Tuning a nanobody against a phage connector protein

A glutamate stands out among the tyrosines, leucines and methionine on one helical face of the phage gp6-like head-tail connector protein from Intestinimonas butyriciproducens. That face is the target for a 113-residue nanobody. Nothing here is measured in the laboratory: structures and outcomes alike are computational predictions.

Target sequence: MDADKLARLKAYMHAEDEEDGLLCSLYEAAVTYLSGAGISDTPARASLYELAAFGLTLGYYDEMRRTDQDNPRVEENPALRRIINQLKLGEPGVL

Starting nanobody: EVQLVESGGGVVQPGGSLRLSCVASRITFRLAVMAWYRQTPGNQRDWLATILPTGKQYYADSVKGRFTVSRDNAKNTVYLQMNSLRPEDTALYYCRDLNLRYWGQGTLVTVSS

A model of the two together, with the target as the first chain:
């Protein structure tokens, strides 16, 4: 994960510097999921892809700190679902 | 449809051990981010542990040093080894796929004399 992307991720999540290793690991897991779903990171859709990867990363992070099921901040994220669906429809195998 | 099936729960004395299993179907398990939770008699589900596709593990402070999460990708299974069990560990235990956000049905662990 390059330094510019890490800085944008930390800004997106309002994360502190001492968590860089955790954030990199969670981001790698997000990219792994998107790749397994057949979603490619291309220049034409780099911003949309980054939103999907950052959204998944935030979801993992928040679930790791969750101790109250009555306050679902990331339980249902329709914006992330729409972004992932748009990326899938843009894949060459989806005509 | 995704199914997560927990097993291995039971009744055990304080200080005892149990190993929970969660078998996943209809997911690409080797790519999954898997986690364990428990629900105590306060109807709260607390996060316990997360294991990444790389095998990296993260734990809640309440179970660190006593519980170990692991995965076997060939069997589509995530495990929770629970040692030095205490009465406050009595709960319904759930696994979850954090990408798809499905819950399992849970397996009951009772720690009592």
């Amino acid at each position: 994960m390059d330094a510019d992307k890490l800085a944008r991720l930390k800004a997106y999540m309002h994360a502190e510097d001492e968590e860089d290793g955790l954030l990199c690991s969670l981001y790698e897991a997000a990219v792994t999921y998107l790749s397994g779903a057949g979603i490619s990171d291309t220049p034409a859709r780099a911003s949309l892809y980054e939103l999907a990867a950052f959204g998944l990363t935030l979801g993992y992070y928040d679930e790791m700190r969750r101790t109250d099921q009555d306050n679902p901040r990331v339980e249902e994220n329709p914006a992330l679902r729409r972004i992932i669906n748009q990326l899938k429809l843009g894949e060459p195998g989806v005509l | 449809e995704v199914q997560l099936v927990e097993s291995g729960g039971g009744v055990v004395q304080p200080g005892g051990s149990l190993r929970l299993s969660c078998v996943a179907s209809r997911i690409t398990f080797r790519l999954a981010v898997m986690a364990w939770y428990r629900q105590t008699p306060g109807n709260q589900r607390d996060w316990l542990a997360t294991i990444l596709p790389t095998g990296k593990q993260y734990y809640a402070d309440s179970v660190k040093g006593r519980f170990t999460v692991s995965r076997d990708n060939a069997k589509n299974t995530v495990y929770l080894q629970m040692n030095s069990l205490r009465p406050e560990d009595t709960a319904l235990y759930y696994c979850r796929d954090l990408n798809l956000r499905y819950w399992g049905q849970g397996t009951l662990v009772t720690v009592s004399s």

Numbering runs sequentially along each chain, with no antibody scheme. The glutamate is target E63, which starts with salt bridges to binder R96 and R101 and a hydrogen bond to binder Y37. Each round mutates the best nanobody so far, called the baseline, in its binding loops, CDR1 to CDR3.

What does N99D do in CDR3, where the asparagine rests against target Y33 and Y60 and hydrogen-bonds to Y60? The modelled interaction gets much weaker, and no reliable binding pose emerges. In this version of the nanobody, a charge beside two aromatic rings may cost more than it returns.

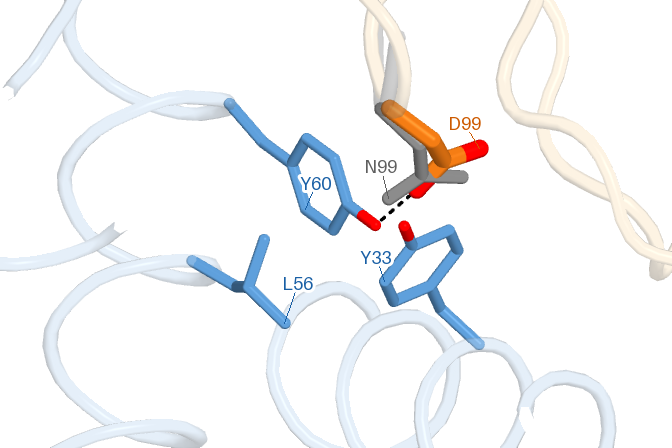
Binder mutation N99D, with the old side chain in gray, the new one in orange and target Y33, L56 and Y60 in blue. Throughout, dashed lines are the polar contacts of just the one model drawn; some don't hold up in repeat predictions, and the text doesn't count them.

How does L31M fare in CDR1, where the leucine lies against target G36? It is predicted to be neutral, so the baseline stays. Methionine reaches target T32 as well as G36, but the added contact seems worth little.

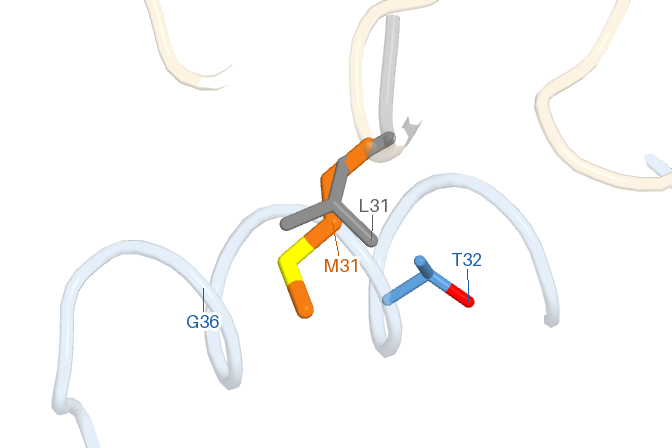
L31M beside target T32 and G36.

What about P53Y+N99G+R101G? The CDR2 proline grazes target A29, while in CDR3 N99 meets the two target tyrosines and R101 pairs with target E63. The set is predicted to be strongly deleterious, leaving the nanobody without a dependable placement. A bulky ring in CDR2 or a floppier CDR3 could be responsible.

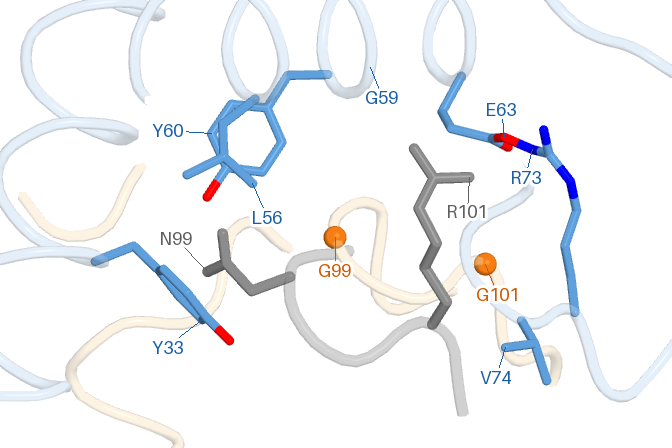
R101G and N99G near target Y33, Y60 and E63.

What follows from R30E+A32I+Y58L+R101G? In CDR1, R30 and A32 have no lasting partner; Y58 in CDR2 covers target L22 and M64, and R101 bridges to target E63. The modelled interaction is about unchanged, and the set is not kept. L58 holds the same partners, I32 meets target Y33, and G101 merely brushes target E75. Binder L31 and K56 add packing on target Y33 and S25, respectively. Either the lost salt bridge is dispensable or the gains offset it.

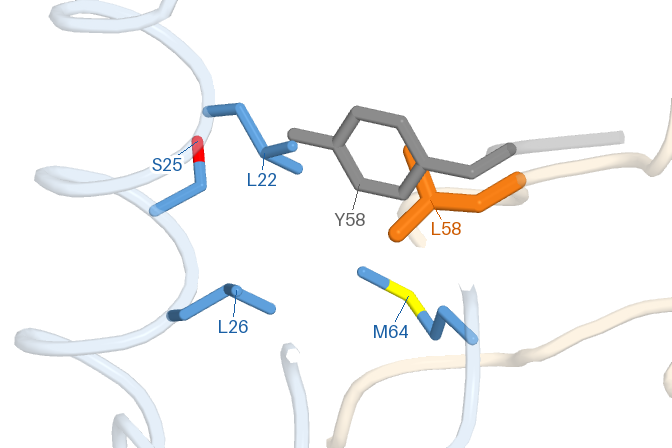
Y58L with target L22, S25, L26 and M64.

Where does L31I+L52I+L98R lead? These leucines touch target G36 from CDR1, S25 and L26 from CDR2, and Y60 and E63 from CDR3. The modelled interaction becomes far weaker, with no trustworthy pose. Arginine might look suited to target E63, but it may fit poorly against Y60, and isoleucine's branch near the backbone could upset either of the other positions.

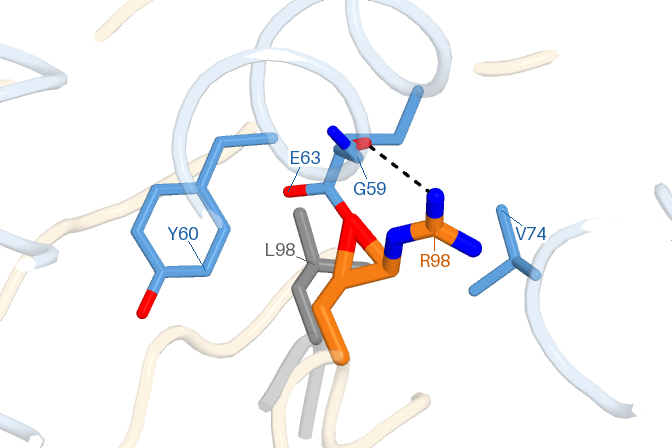
L98R with target G59, Y60, E63 and V74.

What is the effect of Y58M+R96Y+L100F+R101L? Binder Y58 sits on target L22 and M64, and L100 skims target Y33. Both arginines pair with target E63, with R96 also near the like-charged target R66. The prediction is strongly deleterious, and the complex has no convincing arrangement. Removing both positive partners of the glutamate is a plausible cause, though no single mutation is isolated.

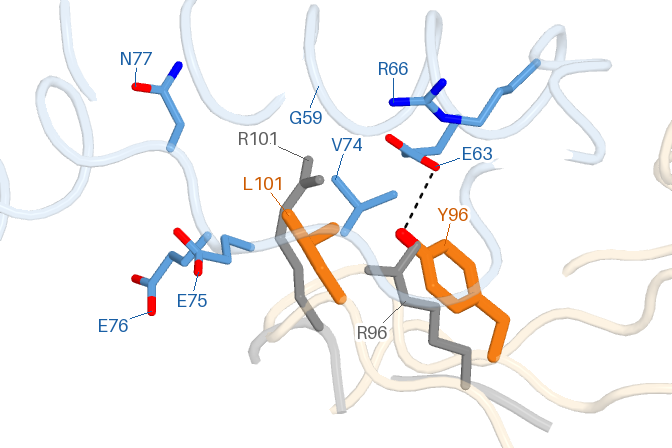
R101L and R96Y near target E63, R66 and E75.

How does the nanobody take L31M+L52E+N99H+R101K? The old residues contact, in order, target G36, S25 and L26, Y33 and Y60, and E63. A much weaker modelled interaction results, without a settled pose. Since L31M alone is neutral, suspicion falls elsewhere, perhaps on a charge facing target L26 or a larger ring at binder position 99.

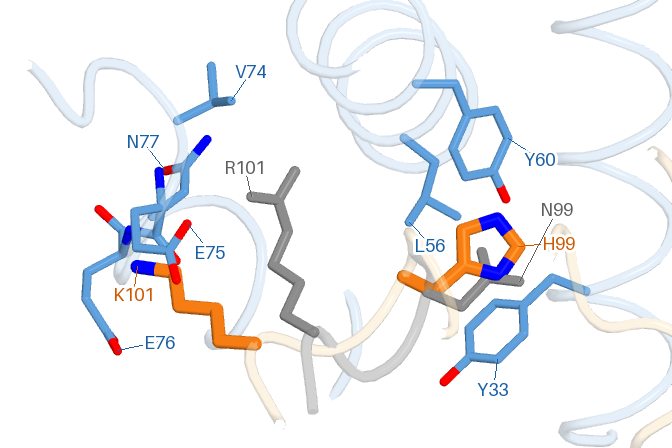
R101K and N99H laid onto the baseline pose, near target Y33, Y60 and E75.

What does K56T change in CDR2, where the lysine hydrogen-bonds to target S25? The mutation is predicted to be neutral, and the starting design remains the baseline. Threonine makes no steady contact, suggesting that the bond adds little, as is common where water can substitute.

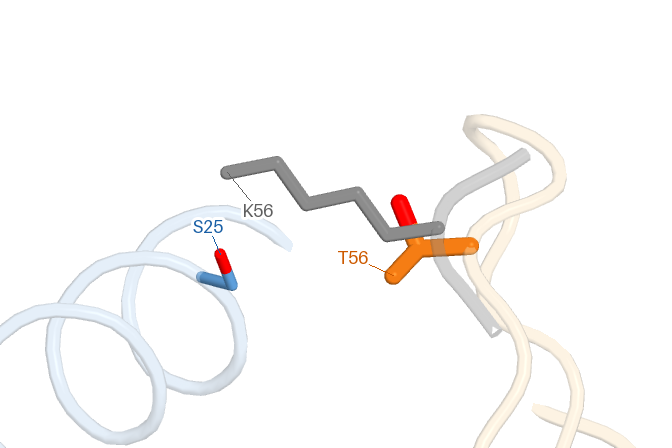
K56T beside target S25.

What happens with A32I alone, at a CDR1 alanine with no regular target contact? The modelled interaction gets stronger, and this becomes the baseline. Isoleucine reaches target Y33, while binder W47 loses its packing on target E63. The larger hydrophobic side chain probably covers ring surface that alanine leaves open.

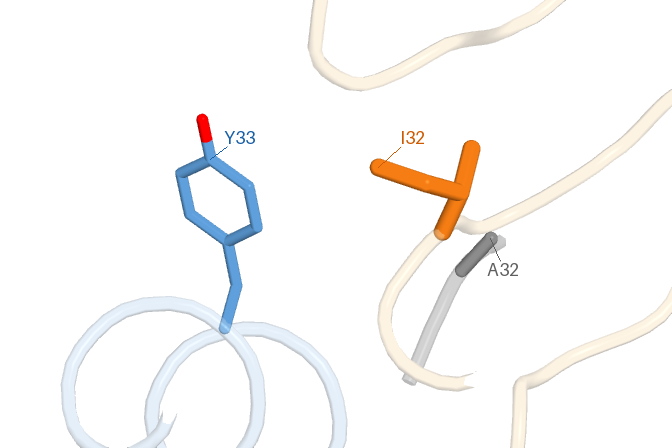
A32I beside target Y33.

How does R101K compare, given that the arginine now pairs with target E63 and leans on E75? The modelled interaction holds level, and the mutation is not carried forward. Lysine keeps both contacts and adds target V74, while binder R96 no longer lies close to target R66. The two positive side chains appear interchangeable here.

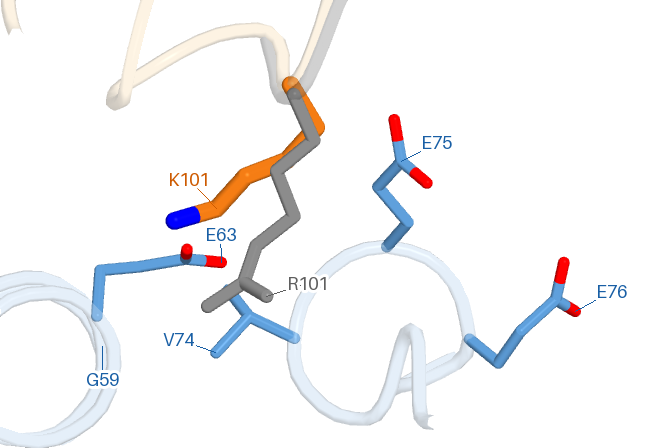
R101K with target E63, V74 and E75.

What comes of L31Y+N99D+R101G? Binder L31 now touches target T32 and G36, N99 meets target Y33 and Y60, and R101 contacts target E63 and E75. The combination is predicted to be beneficial, and all three join A32I in the baseline. Y31 and D99 keep their predecessors' contacts, including the hydrogen bond to target Y60, while G101 has none.

Elsewhere, binder L52 gains target A29, and binder R45 forms a backbone hydrogen bond with target R66. Target E63 regains packing from W47 but loses that from L98, along with a hydrogen bond from Y37 to its backbone. N99D, so damaging in the first round, evidently depends on context. Glycine may let CDR3 settle differently, or the altered CDR1 may help, but the contacts do not explain the reversal.

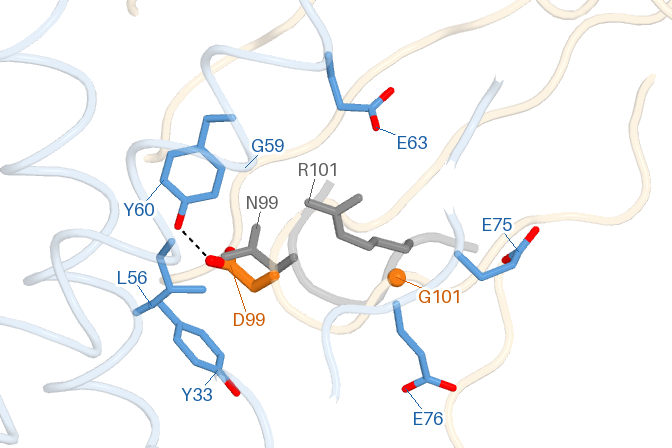
N99D and R101G near target Y33, Y60, E63 and E75.

What about T50V+L52Q+D99W+L100I? In CDR2, T50 touches target M64 and L52 spans target S25, L26 and A29. In CDR3, D99 meets both target tyrosines and L100 rests on Y33. The modelled interaction weakens sharply, and no credible pose is found. Tryptophan may be too large for its place, or glutamine too polar to replace the leucine.

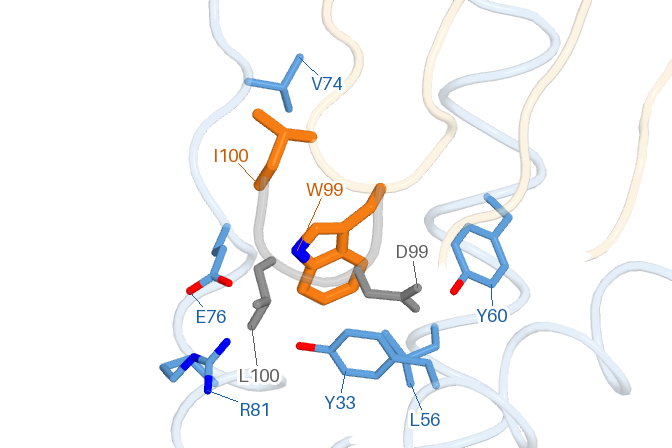
D99W and L100I near target Y33, L56, Y60 and R81.

How does T28A+T54S+K56T+L100Q turn out? T28 in CDR1 and T54 in CDR2 lack steady contacts, K56 only grazes target S25, and L100 lies on target Y33. This set is predicted to be beneficial, and all four mutations enter the baseline. Q100 still touches Y33, and the other three have no lasting partner. Binder R96 gains a hydrogen bond to the backbone of target E75, binder D46 is no longer near the like-charged target D68, and the bond from binder R45 disappears. These indirect changes may explain the gain, but no one mutation can be credited.

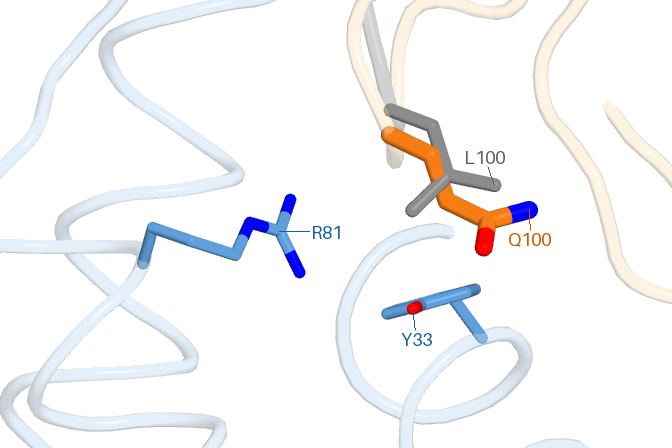
L100Q with target Y33 and R81.

What does L52I+Y58I+L98D do? Binder L52 covers target S25, L26 and A29, Y58 covers target L22 and M64, and L98 sits against target Y60. The outcome is predicted to be severely deleterious, with no reliable pose to inspect. Aspartate would trade hydrophobic packing for a negative charge near target E63. Positions 52 and 98 again change together, so their effects cannot be separated.

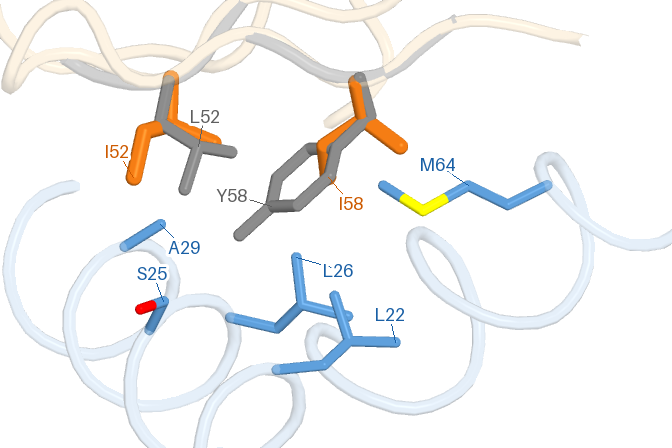
Y58I and L52I laid onto the baseline pose, with target L22, L26, A29 and M64.

Where does Y58R+R96N+G101T lead? Binder Y58 contacts target L22 and M64, R96 holds target E63 and the E75 backbone, and G101 has no partner. The modelled interaction gets far weaker, and the nanobody's placement is uncertain. The set puts charge on a hydrophobic patch and removes a salt bridge, either of which could be costly.

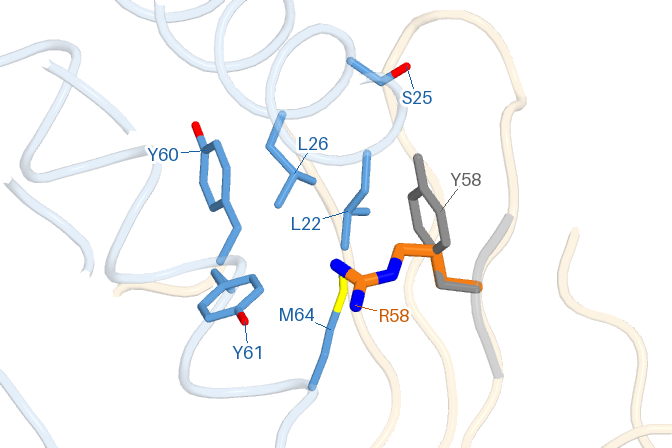
Y58R laid onto the baseline pose, near target L22, L26 and M64.

What does R96N do by itself, replacing that same link to target E63 and E75? It is predicted to be strongly deleterious. Asparagine makes no steady contact, the pose shifts, and framework residues Y37 and W47 stop packing on target E63. With R101 already gone, the long, positive R96 probably anchors this part of the interface.

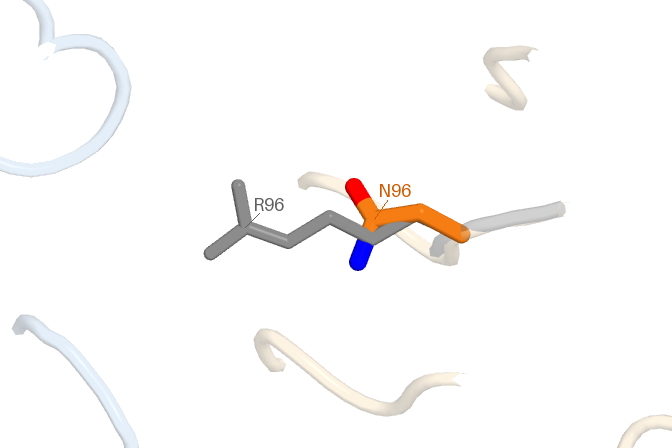
R96N, with the baseline nanobody laid onto the variant's pose and no target residue near enough to draw.

How does P53N+Y58M+D99V fare? Binder P53 touches target T32, and Y58 covers target L22 and M64. D99 meets target Y33 and Y60, hydrogen-bonding to Y60 and, through backbone, to target R81. The modelled interaction is much weaker. N53 packs against target A29 and T32 and bonds to the A29 backbone, M58 adds target L26, and V99 adds target L56 but loses the hydrogen bonds. Binder L98 regains target E63, while R96 and Q100 lose target E75 and Y33, respectively. The extra packing apparently cannot repay the lost polar bonds or proline's rigidity.

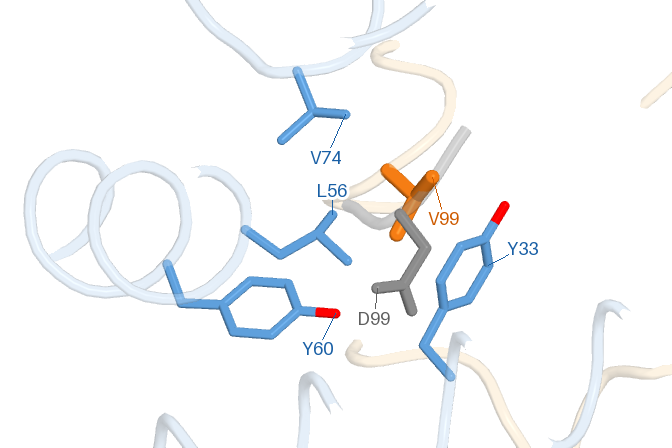
D99V with target Y33, L56, Y60 and V74.

The best design is the baseline from the thirteenth round, T28A+L31Y+A32I+T54S+K56T+N99D+L100Q+R101G. Its modelled interaction is far stronger than that of the starting nanobody, and its interface is predicted with confidence.

Final nanobody: EVQLVESGGGVVQPGGSLRLSCVASRIAFRYIVMAWYRQTPGNQRDWLATILPSGTQYYADSVKGRFTVSRDNAKNTVYLQMNSLRPEDTALYYCRDLDQGYWGQGTLVTVSS

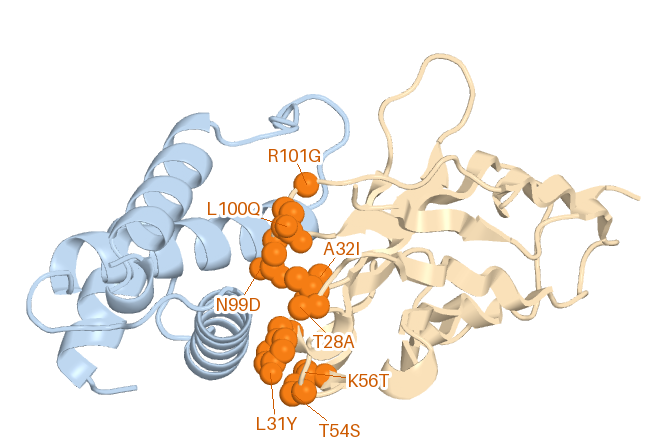
The whole final complex, with the target in pale blue, the binder in pale orange and side chains that differ from the start as orange spheres.

The predictions favor a binder that meets target E63 with arginine at position 96, supported by framework Y37 and W47; a second positive charge at 101 appears optional. They also favor hydrophobic cover for the target's tyrosines, with binder I32 on Y33, the one gain traced to a single mutation, and binder V33 and L98 on Y60. Position 99 seems to want a small polar side chain that hydrogen-bonds to target Y60, either asparagine or, in suitable surroundings, aspartate. Binder T50, L52 and Y58 cover the patch around target L22, L26 and M64, while positions 31, 56 and 100 allow some variety.

The clearest thing to avoid is losing R96. The predictions also disfavor charge at binder positions 52, 58 and 98, replacing L52 or P53, and bulky or nonpolar residues at 99, though those warnings come only from combined mutations.